The target is a bacterial uracil-DNA glycosylase-like domain-containing protein.

Target sequence: MPTYQPDILAPGLDVVFCGINPALTAQADGYNFSSPTNRFWTAIYRAGFTDRQLAPSEERTLLDYGCGITAVVARPTSAAHEVSNVEIRQSLSAFDTKMRNIAPGTLAFLGKPAISVALGTNSVGWGLQRDTVADAAAWVLPNPSGRNQRFTLEALVAAYAELYDYVAMNRSR

Starting antibody Fv, numbered sequentially along each chain: VH: QVQLQQWGAGLLKPSETLSLTCAVYGGSFKGYKWSWIRQPPGKGLEWIGEITHDGKTNYNPSLKSRVTMSVDTSKNQFSLKVSSVTAADTAVYFCARFPSLQSDEDVWGKGTTVTVSS VL: QSVLTQPPSASGTPGQRVSISCSGSSSNIGIRLVWWYQQLPGTAPKLLIFGGIKRPSGVPDRFSGSKSGTSASLAISGLRSEDEADYYCAARDLITPAIVFGTGTKVTVL

The two are predicted to dock like this:
């Protein structure tokens, strides 16, 4: 079993999906979004980013679709709320450098906490942000975790589809 | 340049199976969704379904019970079958690739006229 | 099942502006981008607008798209005789995961 590698990255991706931090289940299983109740792989498939639903073990194939995965904070936890705003803030300089080296077209944050700390506000809206992050367009998506009961699967897919349409229209290729 | 060439039988009797094939030239087959669309005489466009290189399909719910699509990846071809045809299936049938994240080009075949005798 | 509703016809004289509406729902136009097609007699449809506003290479800038709520619009400014054609909107629908086309609008140049 390979060591868990949370970053699925390459230069010049169209979209990088940015979690707050890795889940303990992802660390244990060796793959991002590996919990059976996590809706990430379904949401990106139904939104149109992939032509089939990828299994977590196929995560490196995501690069072939022009997409990647990263996290702002490297420390794994069982729930994202265990990561403090202080820890997020302390991680932002390294995250910014990493993303500038990758130079993706769009950074898609999975939930509001990390982008709220990065922008210094608690009034972050869903969707496209006014300001860039690491010179990339910044987008806020609902967290795909099955524990996020505020979003039905259909509402989640709709939010991810809005991002897909934006990226398809605004990629620089 | 990606080009689509399509062929198949143009005249059918009721209850027969419509069968059309579309070949993809000048581009990659993998990574795209390939569609069939039809247009009855004097009427609008109707999307029939889409298929990917690994055979995964998505069909118009109103036609799903009668439609089968397939691929032959070695020949870069995809096919449409519509079972139990009636006069209502008389139409021009197009194969196409719509814009996507992988390409902002749309590409259409020239169309195949299918007539179901009454 | 789902269909996008367009007026059956629209007309204008050369040089005028013609607008074509396209009405959908929250599961298609309300959340997804709209494509517009031109179809000349005896030919396959040709893409005019994708993603609501983007024109493919070779499409004149007198064709423009817009969207508000669950409705979209195609505008043709500076109408010319060669614009006489059928026009279709299209979008993906997230509840019935299919591509839905509009009912079509025949544009006549008087």
């Amino acid at each position: 079993m390979p060591t868990y590698q949370p970053d699925i990255l390459a230069p010049g991706l169209d979209v990088v999906f940015c979690g707050i931090n890795p889940a303990l289940t992802a660390q244990a299983d060796g793959y991002n979004f590996s919990s059976p109740t996590n809706r990430f792989w379904t949401a990106i498939y139904r939104a149109g980013f992939t032509d089939r639903q990828l299994a977590p073990s196929e995560e490196r194939t995501l690069l072939d679709y022009g997409c990647g995965i990263t996290a702002v904070v490297a420390r794994p936890t069982s729930a994202a709320h265990e990561v403090s705003n202080v820890e997020i803030r302390q991680s932002l300089s390294a995250f910014d450098t990493k993303m500038r080296n990758i130079a993706p077209g769009t950074l898609a944050f999975l939930g509001k906490p990390a982008i709220s700390v990065a922008l210094g506000t608690n009034s972050v809206g869903w969707g496209l942000q006014r300001d860039t992050v690491a010179d990339a367009a910044a987008w806020v998506l609902p967290n795909p975790s099955g524990r996020n009961q505020r979003f039905t699967l259909e509402a989640l897919v709709a939010a991810y589809a809005e991002l897909y349409d934006y990226v398809a229209m605004n990629r620089s290729r | 340049q990606v080009q689509l060439q399509q062929w198949g039988a143009g005249l059918l009797k009721p209850s027969e199976t419509l069968s059309l094939t579309c070949a993809v030239y000048g581009g990659s087959f993998k990574g795209y969704k390939w569609s069939w669309i039809r247009q009855p005489p004097g009427k609008g466009l109707e999307w029939i379904g889409e298929i990917t290189h690994d055979g995964k399909t998505n069909y118009n719910p109103s036609l799903k019970s009668r439609v089968t699509m397939s691929v032959d990846t070695s020949k870069n071809q995809f096919s449409l079958k519509v079972s139990s045809v009636t006069a209502a299936d008389t139409a021009v049938y197009f194969c196409a690739r719509f814009p996507s994240l992988q390409s902002d080009e749309d590409v259409w075949g020239k169309g195949t006229t299918v007539t179901v005798s009454s | 099942q789902s269909v996008l509703t367009q007026p059956p016809s629209a007309s204008g004289t050369p040089g005028q502006r013609v607008s074509i509406s396209c009405s959908g729902s929250s599961s298609n136009i309300g959340i997804r981008l709209v494509w517009w097609y031109q179809q000349l007699p005896g030919t396959a449809p040709k893409l005019l607008i994708f993603g609501g506003i983007k024109r493919p290479s070779g499409v004149p800038d007198r064709f423009s798209g817009s969207k508000s709520g669950t409705s979209a619009s195609l505008a043709i400014s500076g109408l010319r005789s060669e614009d006489e054609a059928d026009y279709y909107c299209a979008a993906r629908d997230l509840i019935t995961p299919a591509i839905v086309f509009g009912t079509g609008t025949k544009v006549t140049v008087l």

All structures and outcomes here are computed rather than measured, with the effect of each edit inferred from a prediction of the complex.

## Variant 1: VL L94->W

The edit L94->W in CDR-L3 is predicted to impair binding relative to the starting design, which serves as the initial baseline. The leucine rests against target A158 and A161, small residues on a helix. Tryptophan may be too bulky there, although the variant cannot be placed reliably enough to tell.

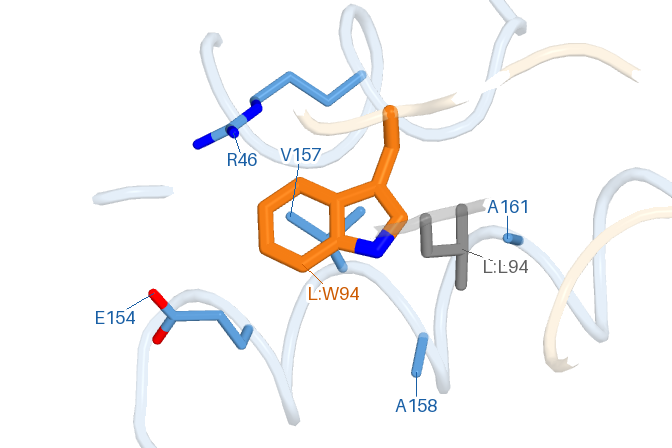
VL L94->W near target E154, V157, A158 and A161, with the old side chain gray, the new one orange and target residues blue. In every panel, a dashed line is a polar contact in that particular model; the text follows the consensus of the predictions, so the two can differ.

## Variant 2: VL K54->L

With K54->L in CDR-L2, the modelled interaction gets weaker. The lysine only grazes target M169, and the variant's binding geometry is uncertain, so the contacts do not explain the loss.

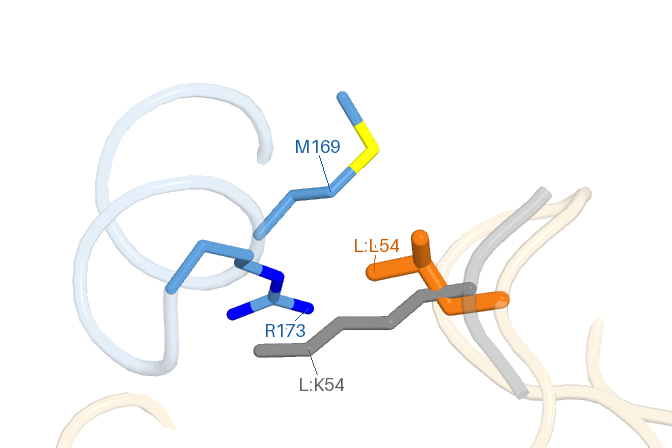
VL K54->L beside target M169 and R173.

## Variant 3: VH K56->T

The variant carrying K56->T in CDR-H2 is predicted to bind much more tightly and becomes the baseline. Lysine lies against target Y45, whereas threonine only brushes target Y45 and R52. Elsewhere, VH D54 gains a salt bridge with target R52, and VH L101 gains contact with target R171. Removing a long, positive side chain near the target's R52 may free that arginine to pair with the aspartate.

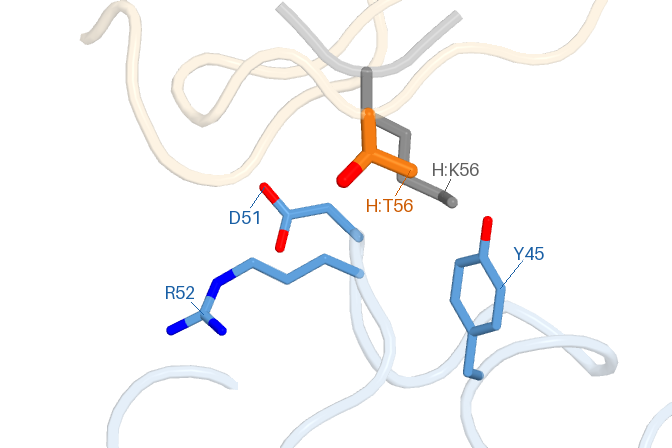
VH K56->T with target Y45, D51 and R52.

## Variant 4: VH Y32->H

Predicted binding is essentially unchanged by Y32->H in CDR-H1, and the baseline keeps tyrosine. Both residues make only marginal contact with target D51. A backbone hydrogen bond appears between VH S100 and target R171, without evident benefit.

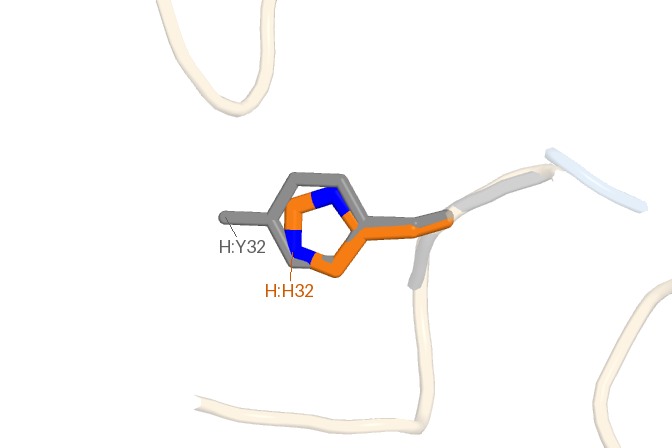
VH Y32->H, with no target residue close enough to be drawn.

## Variant 5: VH Y32->M

At the same position, Y32->M weakens the modelled interaction. Methionine skims target D51 just as tyrosine does, so direct contacts do not account for the difference. Since histidine is tolerated, a flat ring may help support the loop.

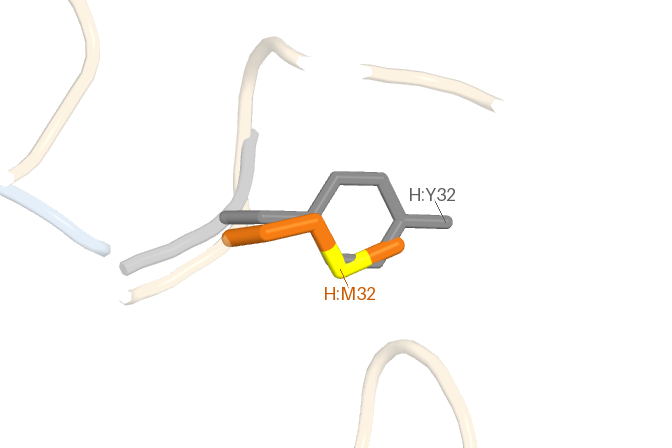
VH Y32->M, with no target residue near enough to show.

## Variant 6: VH D104->T

The CDR-H3 edit D104->T leaves predicted binding about the same and is not adopted. Aspartate forms a salt bridge with target R171, while threonine scarcely reaches target R171 and R173. The bridge seems dispensable, perhaps because pairing the charges only just repays the cost of removing their surrounding water.

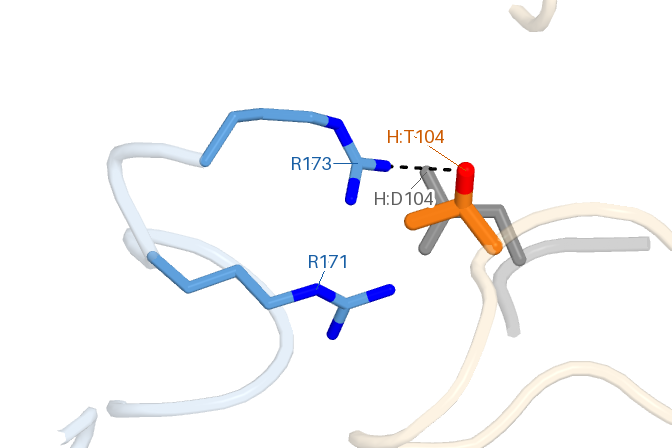
VH D104->T beside target R171 and R173.

## Variant 7: VH K33->D

With K33->D in CDR-H1, the antibody is predicted to bind much more weakly. The lysine sits against target D51, and the variant has no dependable placement on the target. A plausible cause is the loss of a long, positive side chain beside that acidic residue, possibly compounded by charge repulsion.

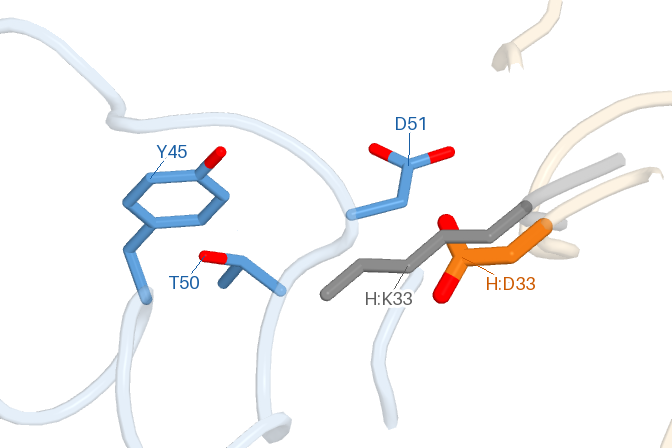
VH K33->D with target Y45, T50 and D51.

## Variant 8: VL G51->D

The edit G51->D in CDR-L2 is predicted to improve binding and joins VH T56 in the baseline. Glycine hardly meets target M169, whereas aspartate settles against target A168. VL R32 and VL K54 gain hydrogen bonds to the backbone of target A47 and A168, respectively. A backbone hydrogen bond also forms between VH S100 and target R171, while one between VH G31 and target D51 is lost. Replacing a flexible glycine may fill a gap and steady the loop, so the benefit need not come from charge.

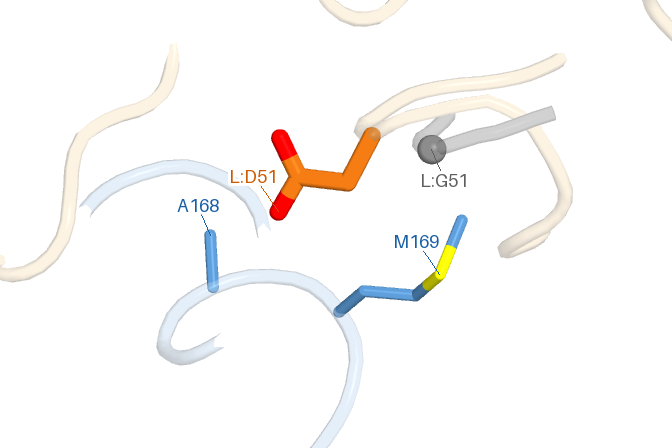
VL G51->D next to target A168 and M169.

## Variant 9: VL P97->L

The modelled interaction gets much stronger with P97->L in CDR-L3, and this edit is also carried forward. Proline makes no consistent contact with the target, but leucine reaches target Y45 and R46. The tyrosine ring and the aliphatic stem of the arginine probably offer a suitable surface for a nonpolar side chain. In addition, VH Y32 gains a backbone hydrogen bond with target D51, and VH Q102 now lies against target Y65 and hydrogen-bonds to its backbone, suggesting that the whole Fv seats better.

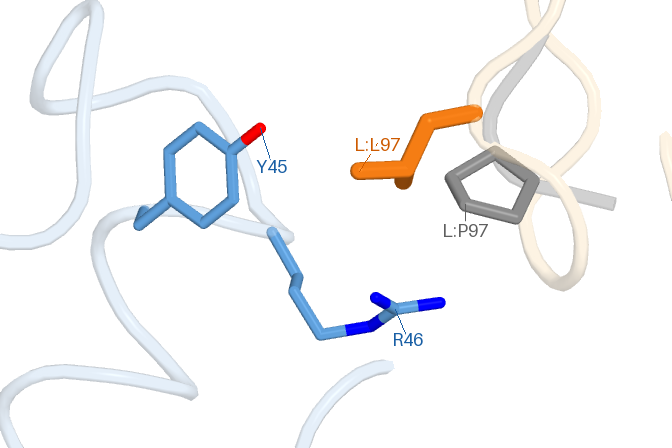
VL P97->L beside target Y45 and R46.

## Variant 10: VH S103->D

Introducing S103->D in CDR-H3 makes no appreciable difference to predicted binding, so serine stays. Neither residue holds a lasting contact with the target, which probably leaves the added charge without a partner.

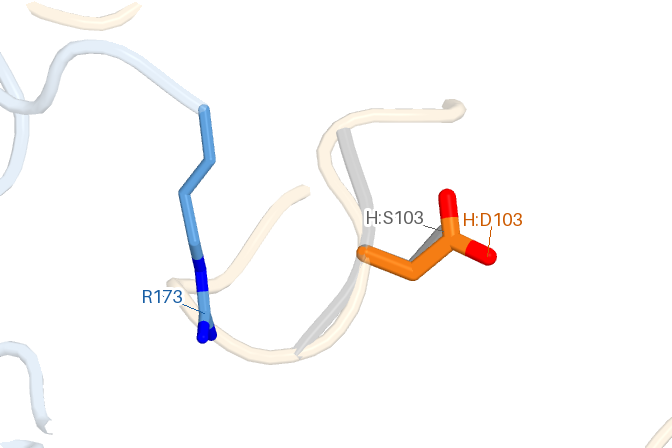
VH S103->D with target R173.

## Variant 11: VH T56->Y

The CDR-H2 edit T56->Y is predicted to impair binding. Tyrosine presses against target Y45 and R52, which threonine only brushes. However, VH H53 loses its packing with target R52, VH Q102 its packing with target Y65, and VH Y32 its backbone hydrogen bond with target D51. As both lysine and tyrosine fare worse than threonine, a large residue here may gain local contact at the expense of the wider interface.

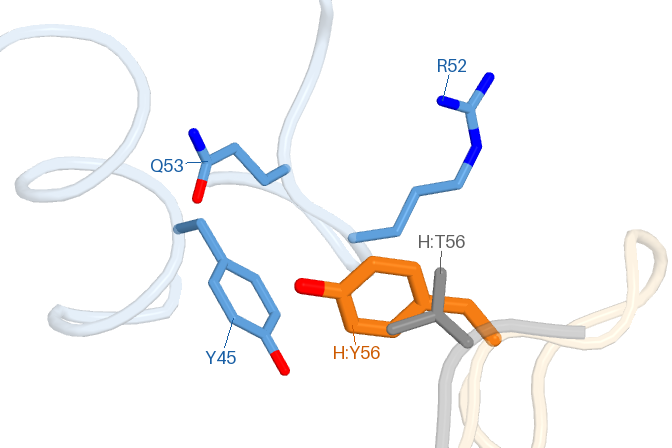
VH T56->Y near target Y45, R52 and Q53.

## Variant 12: VL I95->R

With I95->R in CDR-L3, the modelled interaction holds steady and the baseline is retained. Arginine gives up the isoleucine's contact with target E154 but preserves the backbone hydrogen bond with target R46, while VL L94 gains contact with target A161. The backbone may matter more here than the side chain.

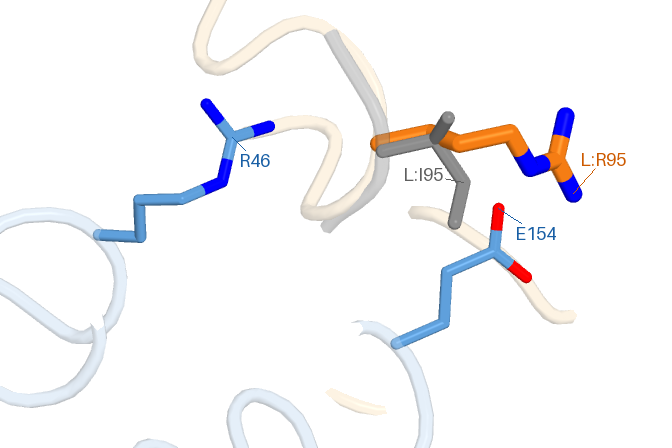
VL I95->R with target R46 and E154.

## Variant 13: VH K33->V

The edit K33->V in CDR-H1 makes the modelled interaction much weaker. Valine still rests against target D51, so contact alone appears insufficient. Both valine and aspartate remove the lysine's reach and positive charge, and their large predicted losses suggest that one or both properties are needed.

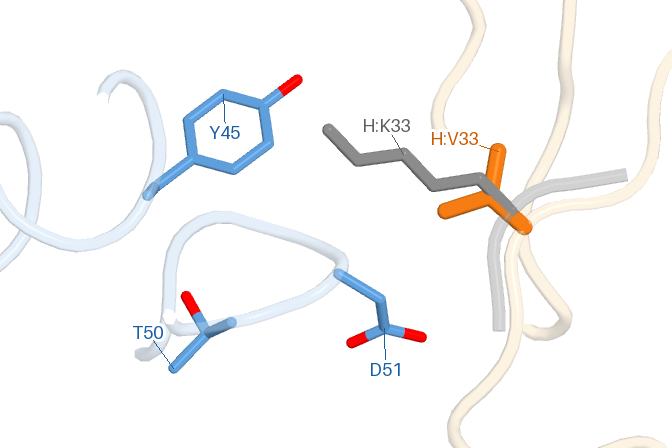
VH K33->V near target Y45, T50 and D51.

## Variant 14: VH T52->Y

The variant with T52->Y in CDR-H2 is predicted to bind more weakly. Tyrosine keeps the threonine's contact with target D51, adds one with target R52 and hydrogen-bonds to target Y65. In exchange, VH H53 and VH D54 no longer pack against target R52, and VH Y32 loses its backbone hydrogen bond with target D51. The large ring probably displaces neighbours that already fit well.

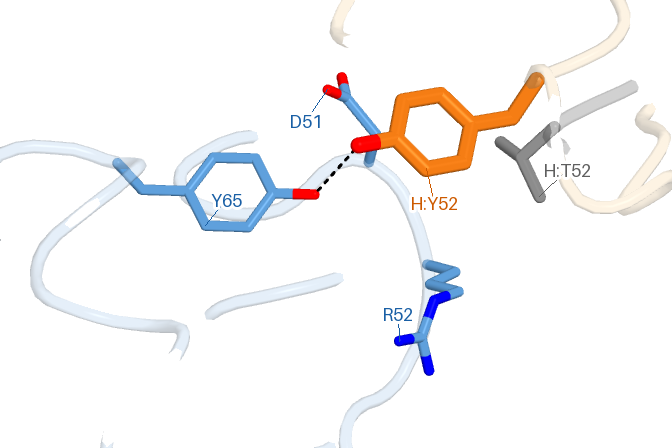
VH T52->Y with target D51, R52 and Y65.

## Variant 15: VH H53->Y

Predicted binding stays level with H53->Y in CDR-H2, and histidine is kept. Either ring lies against target R52. Tyrosine adds a hydrogen bond to it, which may merely replace one made with water.

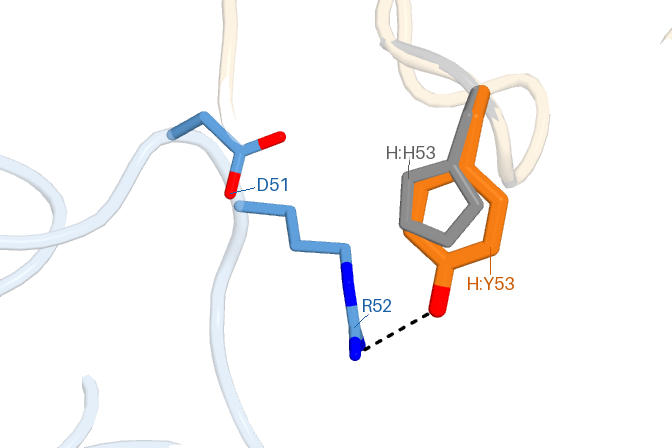
VH H53->Y beside target D51 and R52.

## The resulting design and the target's preferences

The best design of the series is variant 9, which combines VH K56->T, VL G51->D and VL P97->L. It is predicted to bind much more tightly than the starting design, and its interface is modelled with confidence.

Final sequence: VH: QVQLQQWGAGLLKPSETLSLTCAVYGGSFKGYKWSWIRQPPGKGLEWIGEITHDGTTNYNPSLKSRVTMSVDTSKNQFSLKVSSVTAADTAVYFCARFPSLQSDEDVWGKGTTVTVSS VL: QSVLTQPPSASGTPGQRVSISCSGSSSNIGIRLVWWYQQLPGTAPKLLIFDGIKRPSGVPDRFSGSKSGTSASLAISGLRSEDEADYYCAARDLITLAIVFGTGTKVTVL

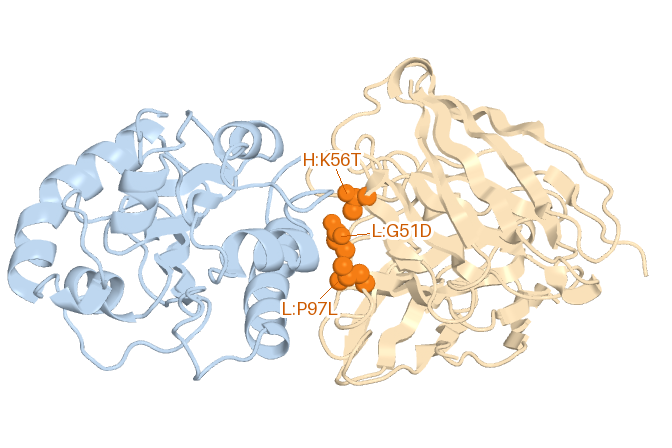
The whole final complex, with the target pale blue, the binder pale orange and the side chains that differ from the start as orange spheres.

At the target's D51 and R52 loop, the predictions favor complementary charges: a lysine at VH 33, where both replacements are very costly, and an aspartate at VH 54. Around these, they favor compact threonines at VH 52 and 56 and a ring at VH 32, and they accept either histidine or tyrosine at VH 53.

Along the target's helices, the predictions favor leucine at VL 97 against target Y45 and R46, leucine at VL 94 against target V157 and A158, and aspartate over glycine at VL 51, with lysine retained at VL 54. The modelled interface also rests on VH L101, which nestles among target F49, Y164, V167, A168 and R171, and on the salt bridge from VL R32 to target D165, although these positions, like VH 54, are not varied.

The changes to avoid are removal of the lysine at VH 33 or VL 54 and large aromatic residues at VH 52, VH 56 or VL 94. Overall, the predictions favor side chains that reach unused target surface while leaving their neighbours' contacts intact.